A phenylalanine on a helix is the only aromatic residue in this binding site, which otherwise consists of strand residues, small side chains and loops rich in charge. The target is a DUF427 domain-containing protein from Aurantimonadaceae, and the binder is a 71-residue minibinder.

Target sequence: MSQTPAIRIEPEPRAVQILFHDAVIGSTKRALKLIEGSREPVYYIPREDVEMAFFQDSDRTTTCPHKGEARYWSISAEGYAAENAVWSYEQPKEAARAIAGHLAFYPDKVRIAVAEDR

Starting binder: QNLASAKKLLKALKRNPKRARYRYEVSIEIMKSQGASKRFIEDLEAILKAADEAGSVQELIRLLEEYIKAQ

A model of the two together, with the target as the first chain:
Amino acid sequence: MSQTPAIRIEPEPRAVQILFHDAVIGSTKRALKLIEGSREPVYYIPREDVEMAFFQDSDRTTTCPHKGEARYWSISAEGYAAENAVWSYEQPKEAARAIAGHLAFYPDKVRIAVAEDR
Amino acid sequence: QNLASAKKLLKALKRNPKRARYRYEVSIEIMKSQGASKRFIEDLEAILKAADEAGSVQELIRLLEEYIKAQ
Repeated sequence: MSQTPAIRIEPEPRAVQILFHDAVIGSTKRALKLIEGSREPVYYIPREDVEMAFFQDSDRTTTCPHKGEARYWSISAEGYAAENAVWSYEQPKEAARAIAGHLAFYPDKVRIAVAEDR
Repeated sequence: QNLASAKKLLKALKRNPKRARYRYEVSIEIMKSQGASKRFIEDLEAILKAADEAGSVQELIRLLEEYIKAQ
């Protein structure tokens, strides 16, 4: 019936680190966890906690009716590359406005670590 | 493993000194959750404490680098 999936955006106070091979490309205790229906949760990392120097601009964009337009970057580091591995909704729609200024990563292209036991 | 992790951390700190303290702190939490030895974690925490007392990110980087050399 509903054509709008429920989007929940929750703070993630545990440490989250993003690695691409041997490069530490993100480290944060201020990630957001976006949960959309039954899909796998997606971590969104504040831009200031990401090493943007590893990223190459991409002309890829996608549009989500609920989140807005996503722009993409590729990663180049340590002699490796991953195309369109990073995205951001720079002007997200109302339902997703909390993820403005945050970047997300494909888990099959980077390693995402979350500190579990505290 | 501990040495390899410390080297990756040092490289990251040097790349962006402005964020080094924060990245160091986050990395300790990640390493701890991944089962890094208690002694290694205590050594890294002592380095952070000394750097905080000096009020210097450059001291943090220097102490970590010296720690790695001593391994």

The binder's first helix lies against target D22, V24 and that phenylalanine, F54. A connecting loop passes target E51, and the second helix crosses the strands between target K29 and A115. All structures and binding effects here are computed, and none has been tested by experiment.

Each mutant is made from the best design so far and compared with it. A mutation is carried forward only if it improves the prediction.

## Mutant 1: E29D

Q: Binder E29, on the second helix, rests against target A15 and forms a salt bridge with target K29. What happens with the shorter aspartate?

A: The modelled interaction is about as strong as before. D29 gives up the A15 contact but keeps the salt bridge, suggesting that charge matters more here than length.

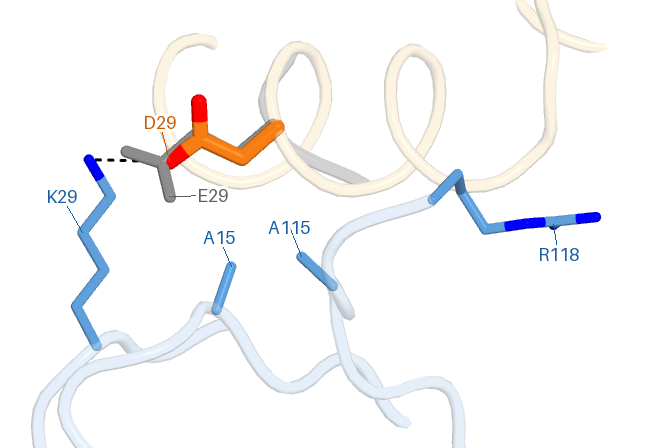
E29D near target A15 and K29, with the old side chain in gray, the new one in orange and target residues in blue. Each close-up shows one of several predicted models, with close polar atoms joined by dashes; the text counts only contacts that most of the models share.

## Mutant 2: E29H

Q: What if the same binder glutamate, with its contacts to target A15 and K29, becomes histidine?

A: The mutant comes out far behind in the prediction, with no reliable bound arrangement. Histidine is mostly uncharged, so losing the salt bridge is a likely cause.

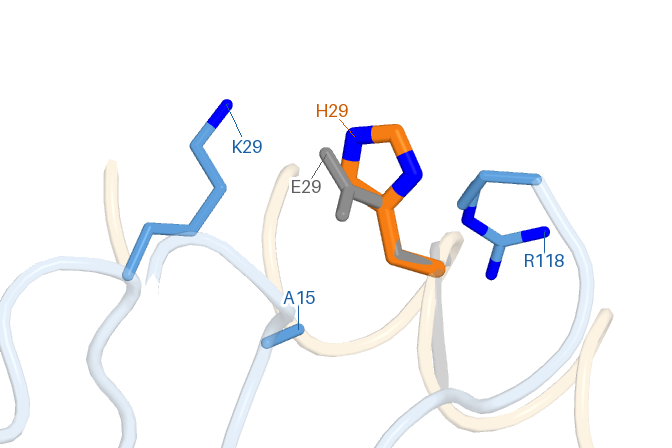
E29H overlaid on the earlier design's pose, beside target A15, K29 and R118.

## Mutant 3: Y22I

Q: Binder Y22, on the second helix, touches target T28 and D49 and hydrogen-bonds to the backbone of target K29. How does isoleucine compare?

A: The two are about level in the prediction. I22 only grazes target K29, while binder V26 gains a contact with target A15 and binder S33 with target E116. These shifts may offset the loss, or the tyrosine may contribute little.

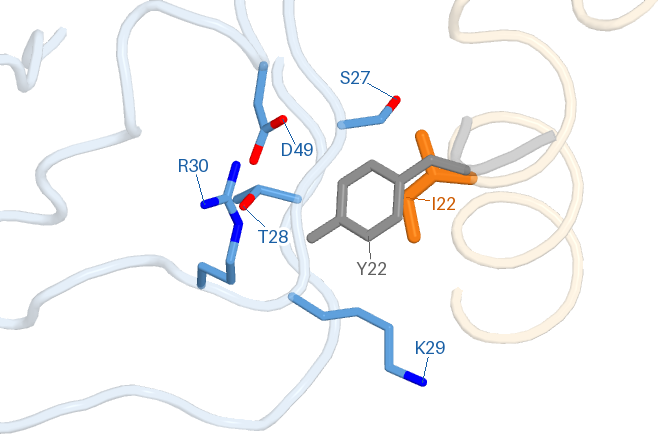
Y22I with target T28, K29 and D49.

## Mutant 4: E29R

Q: Binder E29 still meets target A15 and K29. What does arginine do there?

A: By the model, this mutant is far less likely to bind, and its position on the target is uncertain. A positive charge facing the lysine probably turns attraction into repulsion.

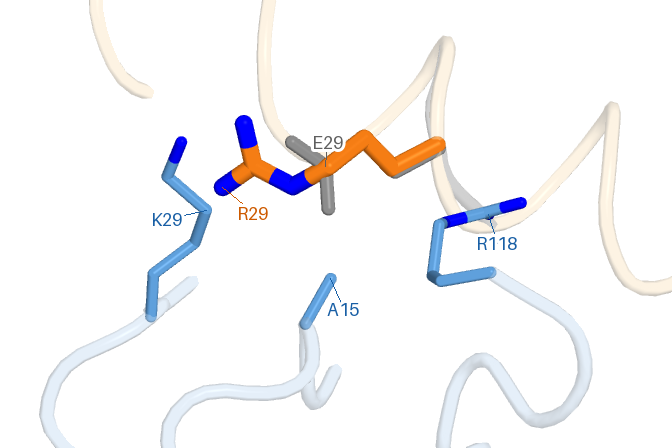
E29R overlaid on the earlier design's pose, near target A15, K29 and R118.

## Mutant 5: R23D

Q: Binder R23, on the second helix, lies against target S27 and pairs with target E51. What follows from reversing its charge?

A: Predicted binding hardly changes. D23 loses the salt bridge and only brushes target Q17 and S27. Binder R19 may compensate, since it moves away from target R30, touches target D49 and hydrogen-bonds to the backbone of target S27.

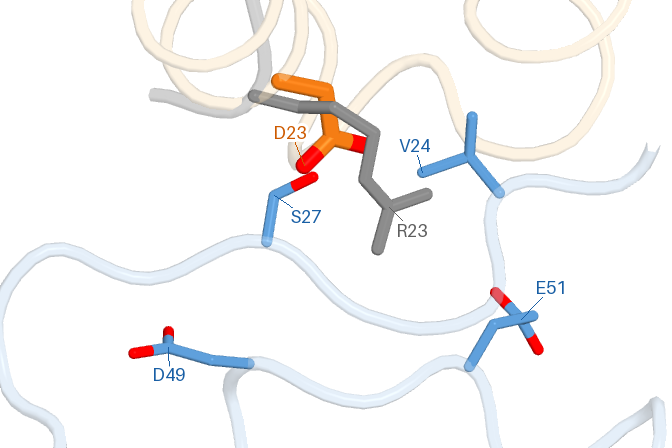
R23D among target V24, S27, D49 and E51.

## Mutant 6: R19Y

Q: In the binder's loop, R19 sits near another positive residue, target R30. How does a neutral tyrosine fare?

A: It comes out roughly even in the prediction. The like-charge pairing disappears and binder Y22 gains a hydrogen bond to target D49, but Y19 scarcely reaches target E48. Perhaps there is little repulsion to relieve.

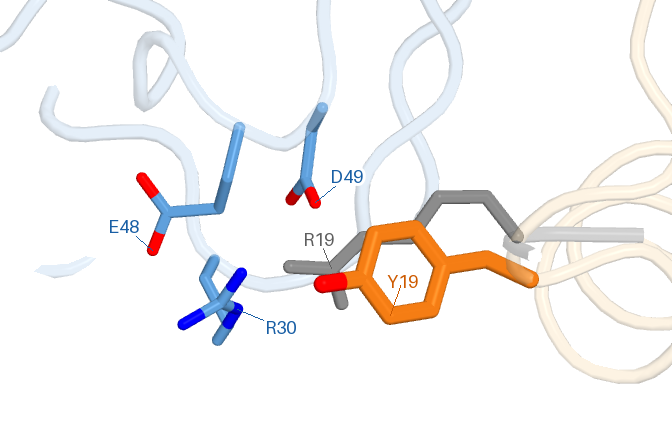
R19Y beside target R30, E48 and D49.

## Mutant 7: V26I

Q: Binder V26, on the second helix, sits on target S27 and T28. What does one more carbon do?

A: The modelled interaction holds steady. I26 also reaches target K29, while binder R23 loses its contact with target S27, so small gains and losses may cancel.

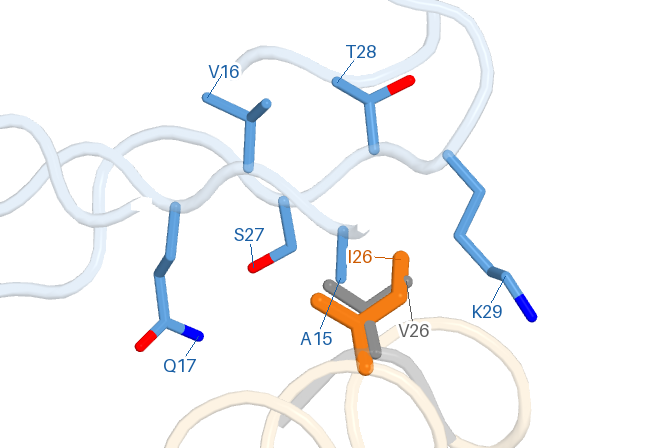
V26I with target S27, T28 and K29.

## Mutant 8: E25K

Q: Binder E25, a helical turn from E29, also forms a salt bridge with target K29. What if it becomes lysine?

A: The modelled interaction gets much weaker, and no dependable complex emerges. Repulsion between the two lysines is the likely reason. Target K29 appears to favor an acid at both binder positions.

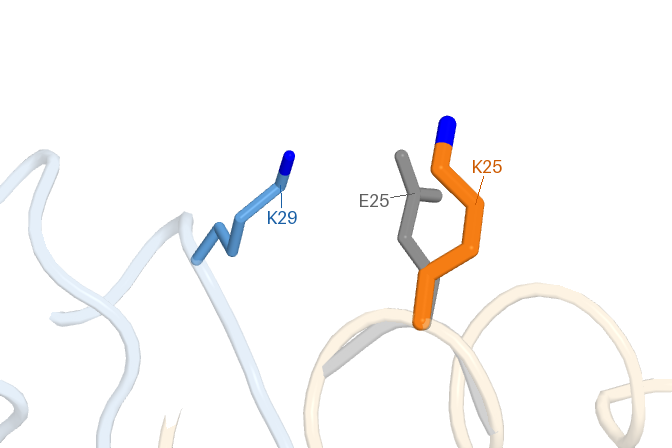
E25K overlaid on the earlier design's pose, next to target K29.

## Mutant 9: N16D

Q: Binder N16, in the loop, touches target E51 and hydrogen-bonds to it. How does the similarly shaped aspartate perform?

A: It falls behind in the prediction. The amide of asparagine can donate a hydrogen bond to glutamate, whereas charged aspartate cannot. D16 instead puts a negative charge beside target E51, which probably adds to the cost.

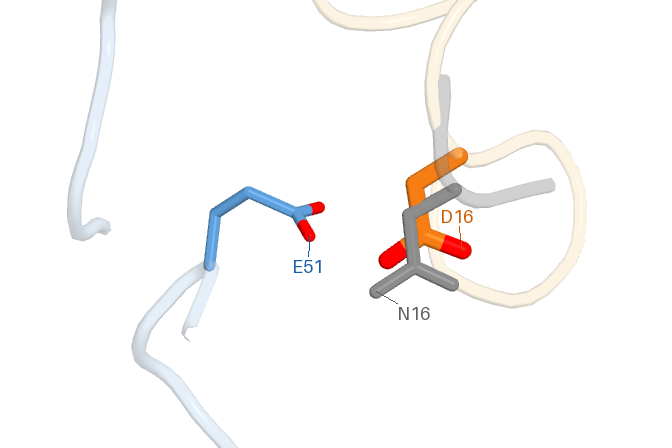
N16D beside target E51.

## Mutant 10: R15F

Q: Binder R15, on the first helix, leans on target F54. What happens with phenylalanine in its place?

A: The modelled interaction gets stronger, and R15F joins the best design so far. F15 contacts target E51 and A53 as well as F54, so the ring probably covers this partly nonpolar patch better than arginine. Elsewhere, binder Y22 gains a hydrogen bond to target D49, and binder R23 loses its salt bridge.

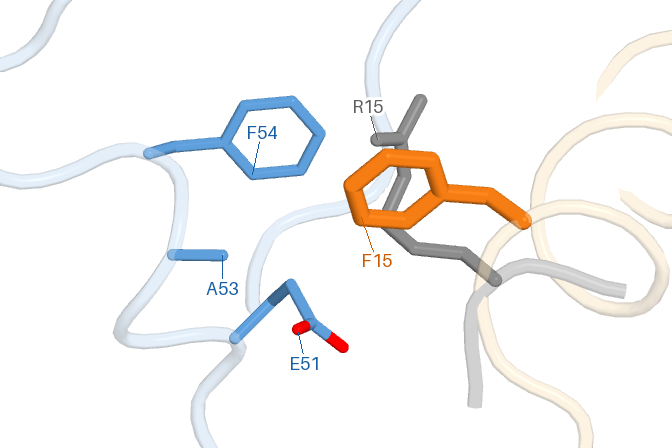
R15F with target E51, A53 and F54.

## Mutant 11: R19K

Q: With F15 in place, binder R19 hydrogen-bonds to the backbone of target E48 and forms a salt bridge with target D49. What does lysine change?

A: The model makes this mutant less likely to bind. K19 keeps the backbone bond but loses the salt bridge, and binder Y22 loses hydrogen bonds to target T28 and D49. Arginine's broad tip may serve two partners better. That dual role is absent from the starting design, which could explain why tyrosine is tolerated there.

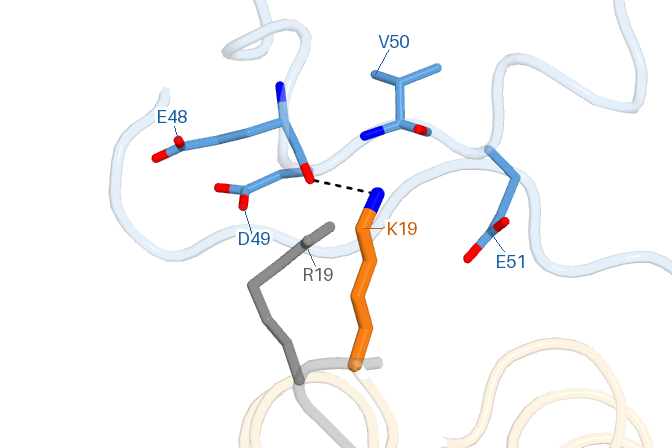
R19K near target E48, D49 and E51.

## Mutant 12: I30H

Q: Binder I30, on the second helix, nestles among target A15, V16, Q17, A113, V114 and A115. How does histidine fare there?

A: It lands far behind in the prediction, and the model cannot place the binder with confidence. A flat, polar ring probably suits this largely nonpolar surface poorly.

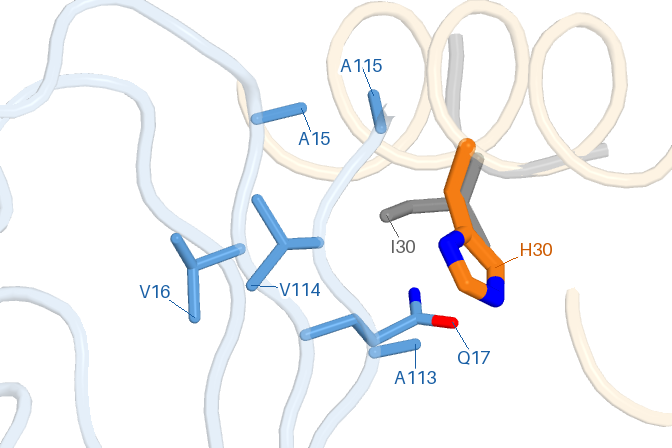
I30H overlaid on the earlier design's pose, with target A15 to Q17 and A113 to A115.

## Mutant 13: I30Y

Q: What about tyrosine in place of binder I30, against the same two target segments around V16 and V114?

A: Binding is again much less likely by the model, with no trustworthy arrangement to inspect. The large ring and its hydroxyl may not fit where a compact hydrocarbon does.

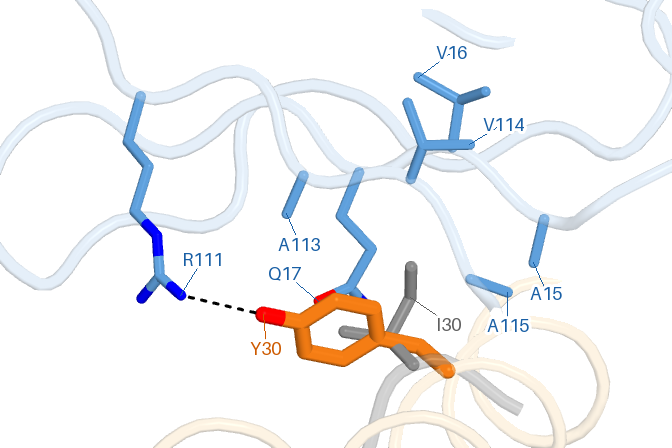
I30Y with target A15 to Q17, R111 and A113 to A115.

## Mutant 14: S27I

Q: The binder's own S27, on the second helix, hydrogen-bonds to target Q17. What is the effect of isoleucine?

A: The modelled interaction gets weaker. I27 has no hydroxyl and makes only glancing contact with target Q17, V24 and S27. It seems to surrender a hydrogen bond for very little packing.

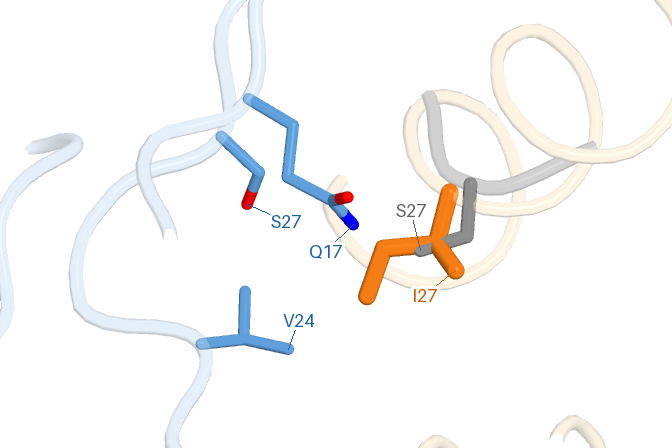
Binder S27I near target Q17, V24 and S27.

## Mutant 15: K8I

Q: Binder K8, on the first helix, touches target D22 and forms a salt bridge with it, while lying near target R111. How does isoleucine compare?

A: It comes out ahead in the prediction, so the best design so far becomes K8I+R15F. I8 still touches target D22, and removing the charge near target R111 may outweigh the lost salt bridge. Binder R23 may also help through new contacts with target V24, S27 and E51, although binder Y22 loses hydrogen bonds.

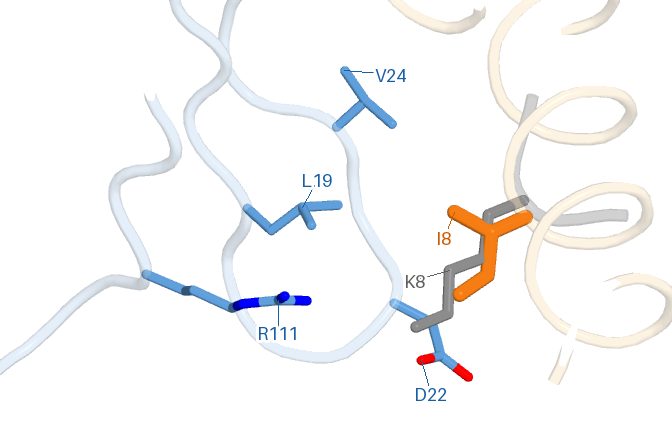
K8I among target L19, D22, V24 and R111.

## Mutant 16: I8M

Q: Binder I8 now rests on target D22. What does the longer, flexible methionine do?

A: Predicted binding stays about the same, so I8 remains. M8 reaches target L19 as well, while binder R23 loses its newly gained contacts. Both side chains are uncharged and nonpolar, which may be what counts here.

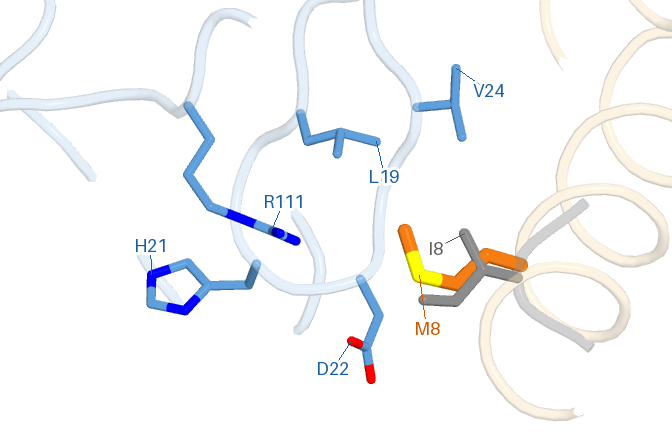
I8M with target L19, D22 and R111.

## Mutant 17: I30N

Q: Binder I30 spans target A15 to Q17 and A113 to A115. What happens with asparagine, a polar residue of broadly similar size?

A: The modelled interaction gets far weaker. N30 touches target A15 and Q17 and hydrogen-bonds to the backbone of target A113, but loses target V16, V114 and A115. Together with histidine and tyrosine, this suggests that the position needs both a compact shape and nonpolar character.

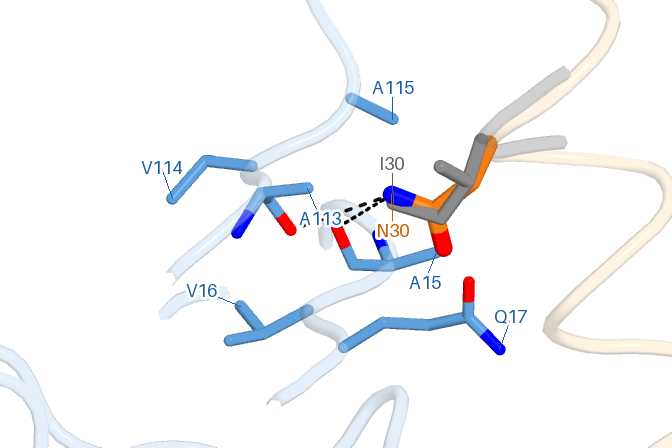
I30N with target A15 to Q17 and A113 to A115.

## Mutant 18: E29D

Q: In K8I+R15F, binder E29 contacts target A15 and pairs with target K29. How does aspartate behave in this setting?

A: The prediction is essentially a tie, and E29 stays. D29 keeps both contacts this time, again pointing to the negative charge as the important feature.

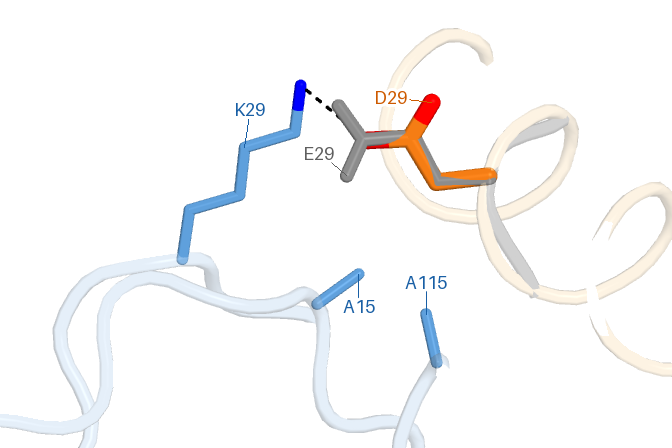
E29D beside target A15, K29 and A115.

## What the predictions favor

The best design overall is K8I+R15F. It comes out far ahead of the starting binder in the prediction, and its interface is modelled with confidence.

Final binder: QNLASAKILLKALKFNPKRARYRYEVSIEIMKSQGASKRFIEDLEAILKAADEAGSVQELIRLLEEYIKAQ

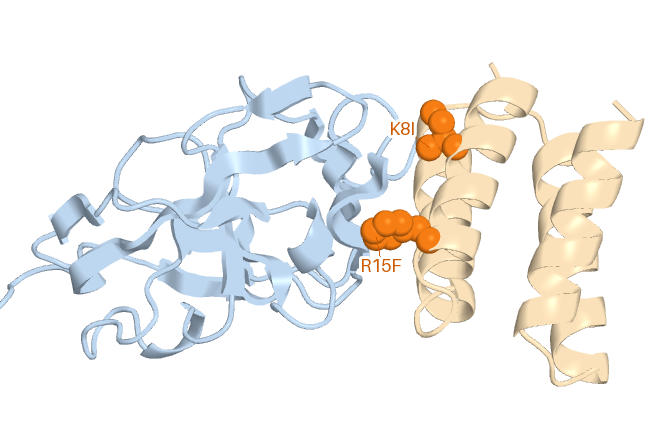
The whole final complex, with the target in pale blue, the binder in pale orange and the side chains of K8I+R15F as orange spheres.

On the binder's second helix, the predictions favor a compact nonpolar residue at position 30, where isoleucine far outperforms histidine, tyrosine and asparagine. They also favor acids at positions 25 and 29 facing target K29, with either glutamate or aspartate serving at 29. On the first helix, they favor phenylalanine at 15 against target A53 and F54, and an uncharged, nonpolar residue such as isoleucine or methionine at 8.

Polar contacts appear to support these positions: binder N16 with target E51, binder S27 with target Q17 and, once F15 is present, binder R19 with target D49. Binder positions 22, 23 and 26 each tolerate the one substitution tried. The changes to avoid, by the model, are polar or bulky residues at binder position 30, a lost or reversed charge opposite target K29, an acid at 16, isoleucine at 27 and lysine at 19.